Client: What is the target, and where does the binder sit on it?

Consultant: It is a camelid protein, COMM domain-containing protein 7 isoform X4, possibly just one domain of it. The site is broad and mostly helical, with hydrophobic patches among charged residues.

Client: The target sequence is: MGRLHCTQDPVPEAVGGDMQQLNQLGAQQFSALTEVLFHFLTEPKEVEKFLAQLSEFAATNQISLGPLRSIVKSLLLVPNGALKKSLTAEQVRADFITLGLSEEKATYFSEKWKQNAPTLARWAIGQTLMINQLIDMEWKFGVTSGSSELEKVGSIFLQVSP

The starting minibinder is: GPEREAEEQRMIAMVNHIAATQAGEKFRSLLLNSDDYSFQEALRMALRYQRRLRRILLRIVRRHFN

Backbone model:
């Protein structure tokens, strides 16, 4: 397997098979799944909506939720690394091709990536600014009162990674 | 006064937005970093995280405005 831009870690063995399963989807099925994923990536605040949309996709396309979970995990591998490393659309496309996705589907996904990249960047910046505002408020309270919730805030944010 | 109450409401809405967004990030992380959790298990964990984060952040807002 060629070198990926999105990660230096070993790729899970299931990813190759998941890409072949994705290749078997029709163009409209792949487009529908891609739309659900980008909606979630650009508006992550509605986790229940994302799961409902995946369940609807599964029912409509007669896909069991277990295989769908595997496909979704594999399909999110590249975007997750691309967000962290600010990858270009061409790098996203190249990584999907390296993983075994068809050229047609890799191209489609990369075009969606290019269209959505500014929105994804704005979400990250906006979230940081809002969190910093709350940290400043609590810092000012802690300085004047001698106690603060900053330790709890730091603790809860560190729990994000398994 | 009304101006302060409006600002508190904006901050509460901001807390809700942060907590919901971070729950989405938690859900994605659970799916990507483990094969151990079904969609429903990951959802339950993300919603519990959302409630805990919201509670902590709301205390910050309430202490500032009271």

How does it fit?

Consultant: Its first helix touches the target around M130 and L134, then around F40. A loop passes the target's R69, and the second helix runs from L51 past I156 to E138. All structures and binding changes here are computed, not measured. Each candidate is compared with the parent, the best design so far.

Client: Does I18M in the binder weaken its hold?

Consultant: Yes, the predicted hold is reduced. I18, in the first helix, packs against the target's M130 and I131. Methionine also reaches L134 and F157, but the binder's L53 loses F157 and its R63 loses a salt bridge to E138. The longer chain may disturb neighbouring packing.

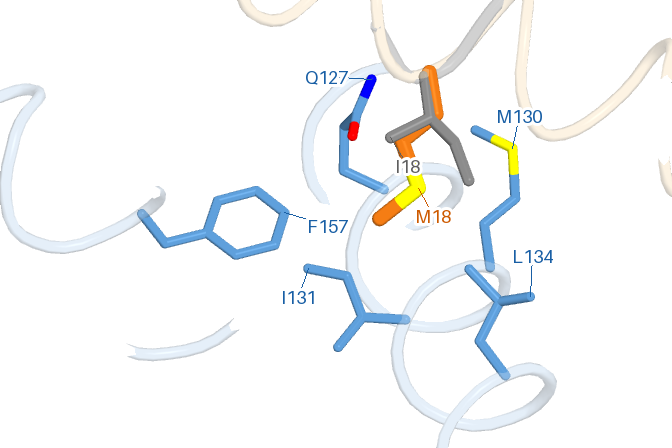
I18M near the target's M130, I131, L134 and F157, with the old side chain gray, the new one orange and target residues blue. Only one of the repeated predictions is pictured each time, with dashes for its possible hydrogen bonds; the text follows the consensus of the predictions, so the two can differ.

Client: Would it bind better or worse after L31E?

Consultant: Far worse, by prediction. L31, late in the first helix, lies against the target's R69. Glutamate might seem a natural partner for arginine, but no reliable pose emerges. Leucine probably suits the hydrocarbon stretch of that side chain.

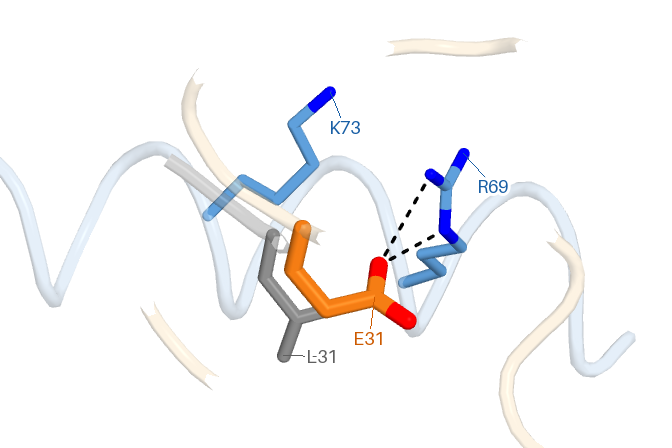
L31E beside the target's R69 and K73.

Client: Where does V15F stand relative to the parent?

Consultant: Far behind in predicted binding. V15, in the first helix, rests on the target's L134. With phenylalanine the binder cannot be placed confidently, suggesting too little room for a ring.

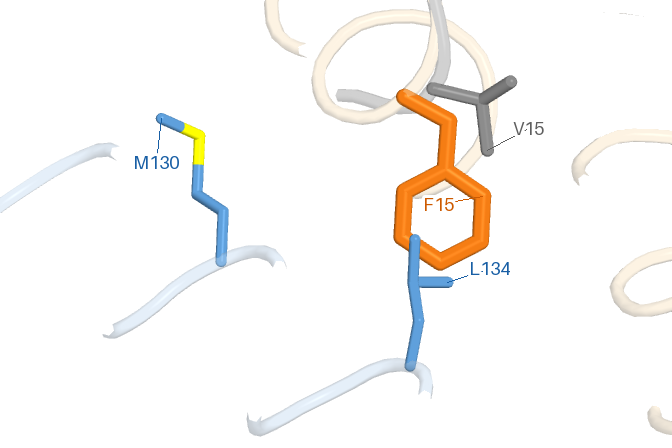
V15F laid onto the parent's pose, near the target's M130 and L134.

Client: Would F27A with F39L help or hurt?

Consultant: Hurt, as modelled, and the pose becomes uncertain. F27, in the first helix, nestles against the target's F40, V47 and F50. F39, in the second, meets L51, L54, L68, R69 and V72. Both mutations remove hydrophobic bulk, so this candidate alone cannot assign blame.

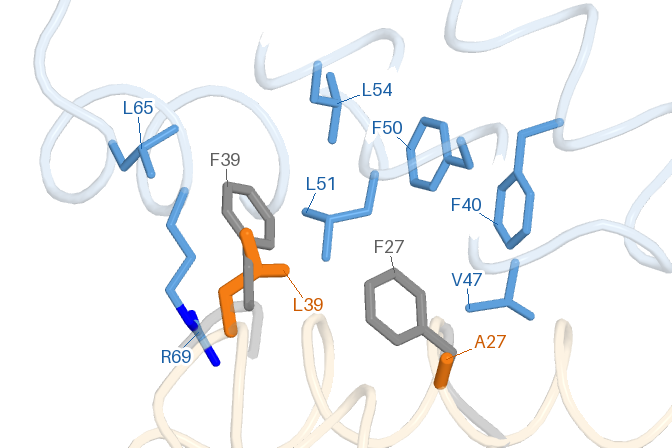
F27A and F39L laid onto the parent's pose, near the target's F40, V47, F50, L51 and R69.

Client: Does F39L alone improve binding?

Consultant: Yes, predicted binding improves, and this becomes the parent. Leucine keeps the target's L51, L54 and R69 while giving up L68 and V72, so it may simply fit more comfortably. That points to F27A as the likely problem in the previous pair.

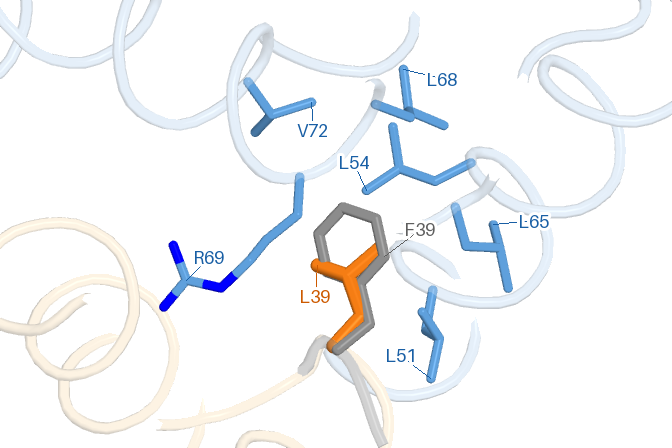
F39L among the target's L51, L54, L68, R69 and V72.

Client: Does N33S with S38F loosen the hold?

Consultant: Yes, the computed hold drops sharply, with no dependable pose. N33, ending the first helix, has no steady target contact, and S38 in the loop only grazes the target's R69. Contacts explain little here, though the mutations might distort the turn between the helices.

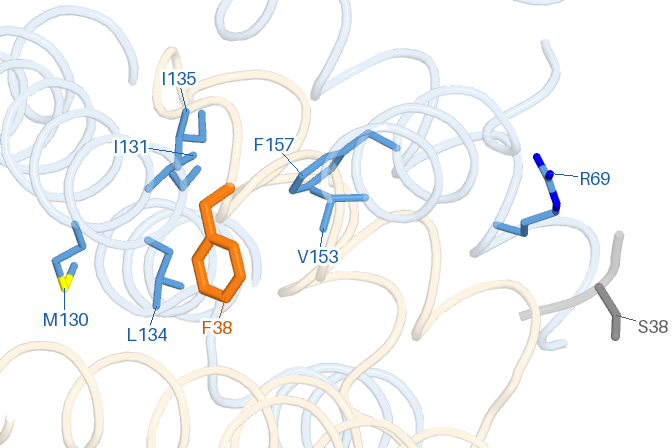
S38F laid onto the parent's pose, with target residues including R69, M130 and F157.

Client: Is binding better or worse after L53P?

Consultant: Much worse, the prediction says, and no convincing pose remains. L53 packs against the target's I156 and F157 from within the second helix. Proline lacks both leucine's reach and a backbone hydrogen-bond donor, so it probably damages packing and helix together.

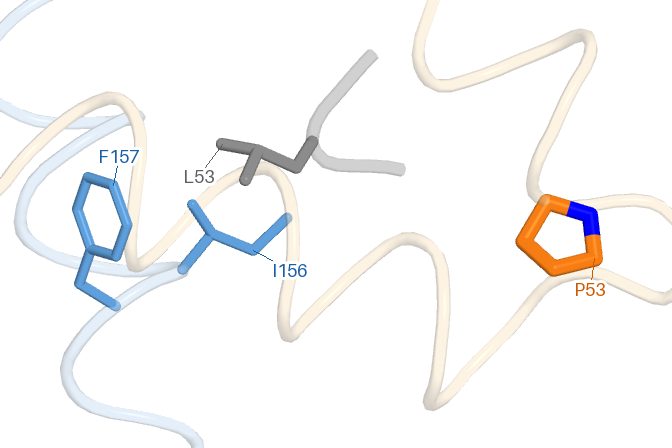
L53P laid onto the parent's pose, beside the target's I156 and F157.

Client: Where does Y49F with Q50R stand?

Consultant: Ahead in predicted binding, so both carry forward. In the second helix, F49 packs on the target's I156 as tyrosine does. Q50 has no steady partner, whereas R50 forms a salt bridge with the target's E48. The binder's T21 also gains a hydrogen bond to Q127, while its D35 loses a bridge to R69. The new charge pair is a plausible cause, but neither mutation is isolated.

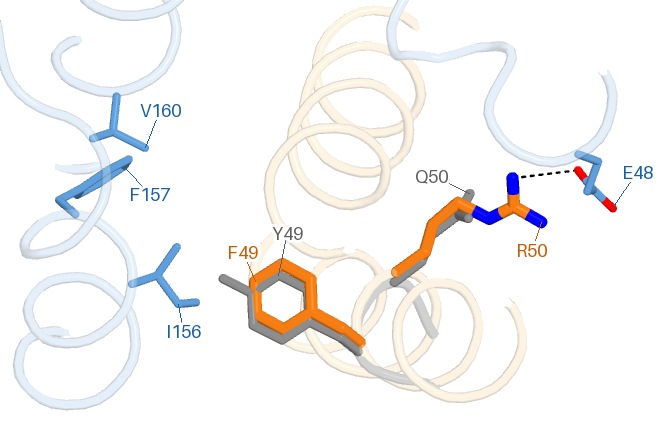
Y49F and Q50R near the target's E48, I156, F157 and V160.

Client: Would F27H with L30G help or hurt?

Consultant: They are predicted to hurt badly, leaving the pose unresolved. Histidine brings a polar ring to the target's hydrophobic F40, V47 and F50. L30 only brushes the target's R69, but glycine could destabilize the first helix. Either may be responsible.

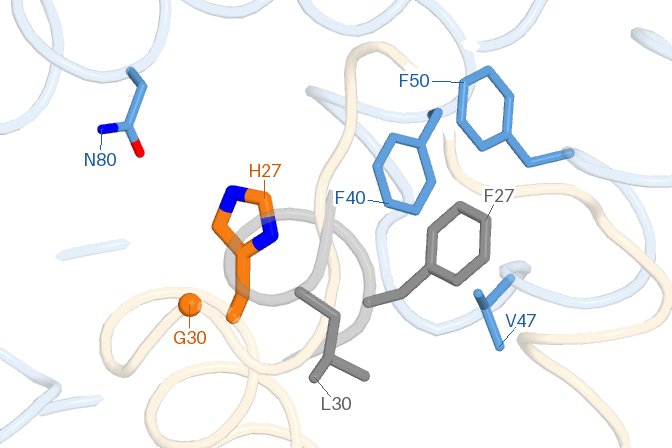
F27H and L30G laid onto the parent's pose, near the target's F40, V47, F50 and N80.

Client: Does R59N with I60N improve binding?

Consultant: No, computed binding is on a par, and the parent stays. Near the second helix's end, R59 bridges to the target's E149 but sits close to the positive K152. Asparagine gives up both, which may cancel out. N60 packs on the target's E138 as isoleucine does.

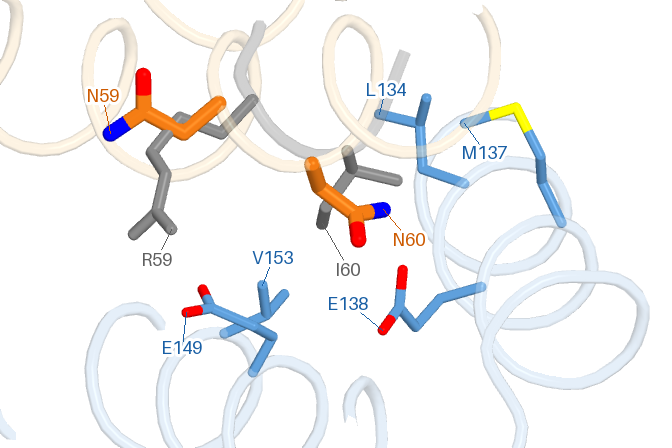
R59N and I60N near the target's M137, E138, E149 and V153.

Client: Does I18K reduce the hold?

Consultant: Yes, the modelled hold is weaker. Lysine keeps the target's M130 and hydrogen-bonds to Q133, but loses I131. The binder's M14 and V15 also come away from L134. Taken with I18M, this suggests that compact, branched isoleucine fits better than a long flexible chain.

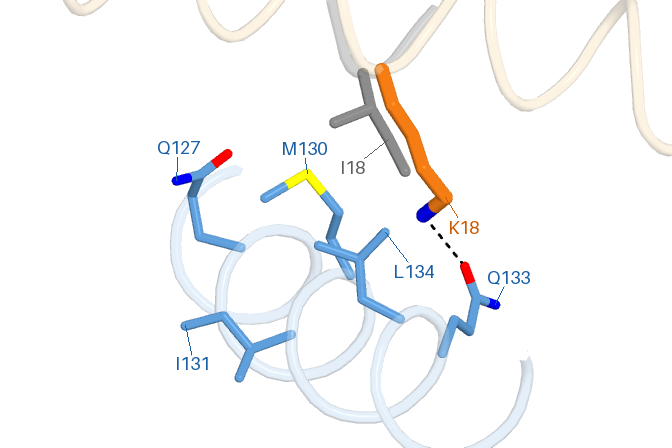
I18K among the target's M130, I131, Q133 and L134.

Client: Better or worse after R50Y?

Consultant: Far worse in the prediction, without a trustworthy pose. Tyrosine cannot make R50's salt bridge to the target's E48. Glutamine lacks that bridge too and is tolerated in earlier parents, so the bulky ring may be an additional problem.

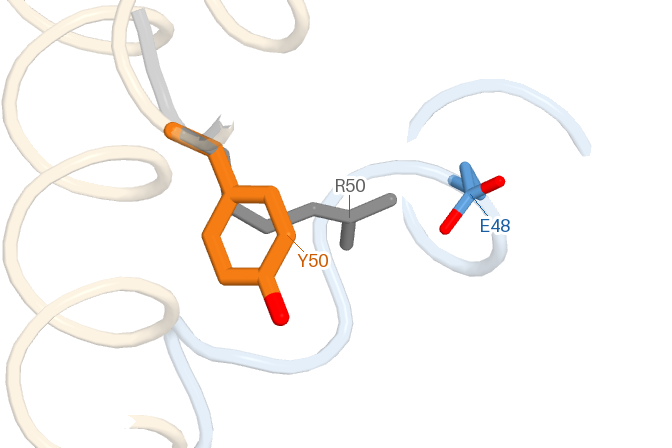
R50Y laid onto the parent's pose, beside the target's E48.

Client: Where does E25V with I60K stand?

Consultant: Behind the parent, as computed. E25, in the first helix, skims the target's W123 and V160, and valine packs against both. K60 adds a salt bridge to E138 and touches L150. However, the binder's L53 loses I156 and its I56 loses K152, so the gains may come at the expense of the second helix's seating.

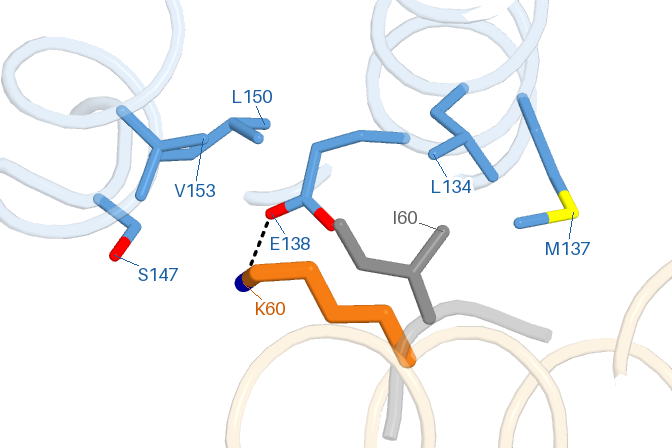
I60K near the target's M137, E138, L150 and V153.

Client: Would T21L with E25M help or hurt?

Consultant: Hurt, by prediction. T21, in the first helix, touches the target's P44, K45 and W123 and hydrogen-bonds to Q127. Leucine keeps only P44, and M25 makes merely glancing contacts. Losing the small polar threonine is a reasonable suspect, though it is not isolated.

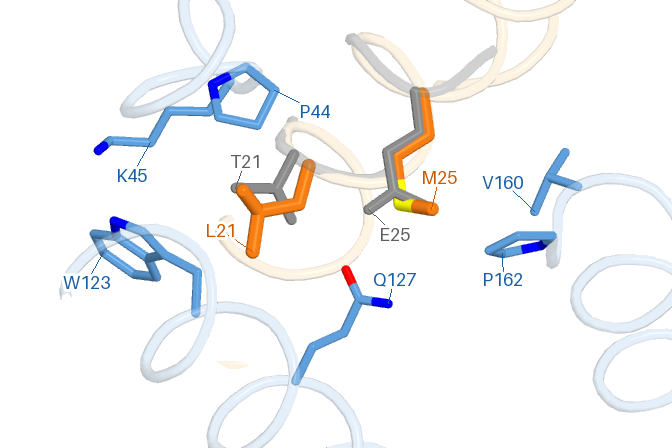
T21L and E25M near the target's P44, K45, W123, Q127 and V160.

Client: Does L39F with I60L improve binding?

Consultant: No, predicted binding declines. The restored phenylalanine adds the target's L65, L68 and V72, and L60 adds E149, while the binder's M11 loses M137 and its L31 loses a backbone hydrogen bond to R69. I60L may contribute, but the result agrees with the earlier preference for leucine at 39, despite its smaller footprint.

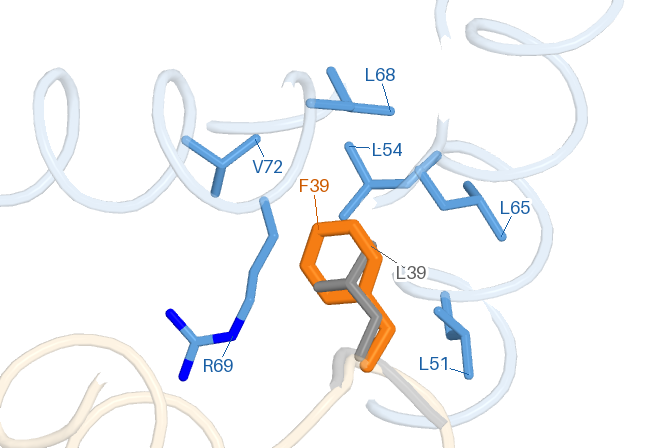
L39F among the target's L51, L54, L65, L68, R69 and V72.

Client: Does L31D with L32Y weaken the hold?

Consultant: Yes, the predicted hold is greatly reduced, and the placement is uncertain. L31 packs on the target's R69, and L32 on L76 and N80. Aspartate echoes the result with glutamate at 31, although tyrosine could also crowd its site.

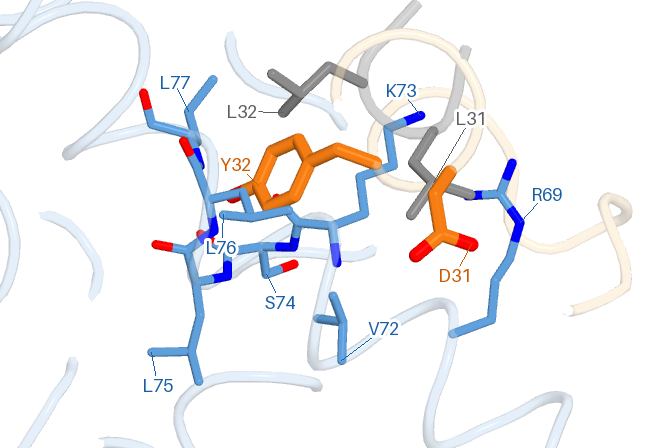
L31D and L32Y laid onto the parent's pose, near the target's R69, K73, L76 and L77.

Client: Would it bind better or worse after Q40S?

Consultant: Neither; it is expected to be similar, so the parent stays. Glutamine and serine at this second-helix position both just graze the target's L51, so little seems to depend on it.

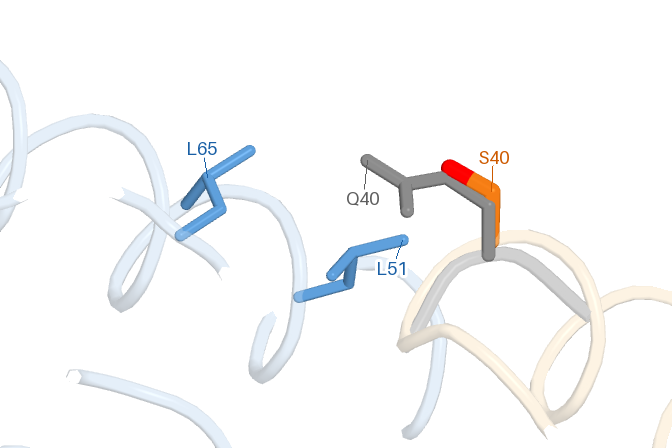
Q40S near the target's L51 and L65.

Client: Where does A42L stand?

Consultant: Ahead in modelled binding, making it the new parent. A42, in the second helix, has no steady target contact, and leucine only brushes the target's R69. The binder's L39 even loses L54. Contacts do not explain the gain, though leucine might steady the binder's own packing.

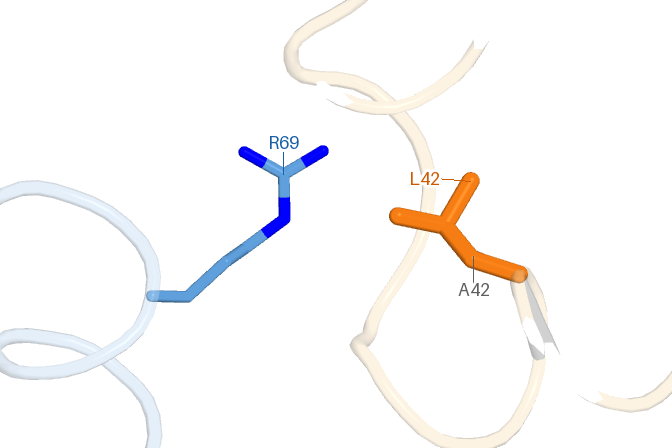
A42L beside the target's R69.

Client: Would R28Q help or hurt?

Consultant: Neither, according to the prediction, and it is not kept. R28, in the first helix, leans on the target's L41, while glutamine leans on F40. The charge appears dispensable.

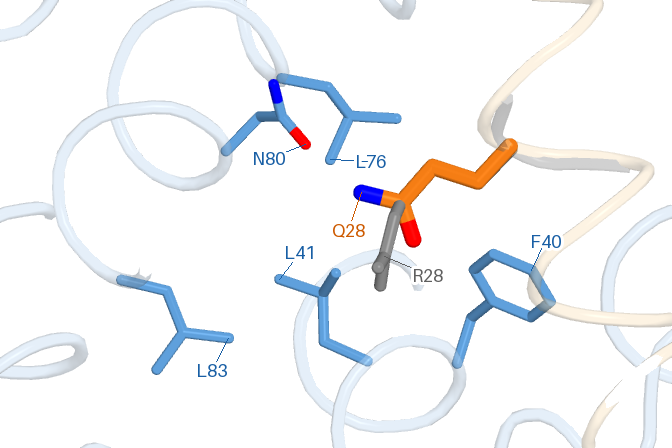
R28Q near the target's F40, L41, L76 and N80.

Client: Which design is best overall?

Consultant: The one carrying F39L, A42L, Y49F and Q50R. It has a confidently modelled interface and is predicted to bind far better than the start.

Its sequence is: GPEREAEEQRMIAMVNHIAATQAGEKFRSLLLNSDDYSLQELLRMALRFRRRLRRILLRIVRRHFN

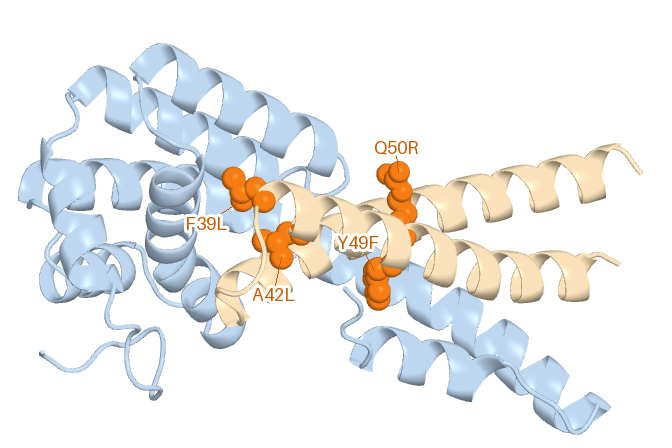
The final complex, with the target pale blue, the binder pale orange and side chains that differ from the start as orange spheres.

Client: What does this target want from a binder?

Consultant: The predictions favor hydrophobic side chains of the right size. On the first helix, that means small V15 against the target's L134, branched I18 against M130 and I131, aromatic F27 against F40, V47 and F50, and L31 along R69. On the second, they favor leucine at 39 by L51, leucine at 42, and L53 by F157.

With less certainty, since the mutations come in pairs, they favor F49 on the target's I156, positive R50 facing E48, and small polar T21 near Q127. Binder positions 28 and 40 look tolerant, as do 59 and 60 toward asparagine.

They argue against rings at 15 or 50, long flexible chains at 18, acids at 31 and proline within the second helix. Extra contacts alone are a poor guide, especially when neighbouring residues lose theirs.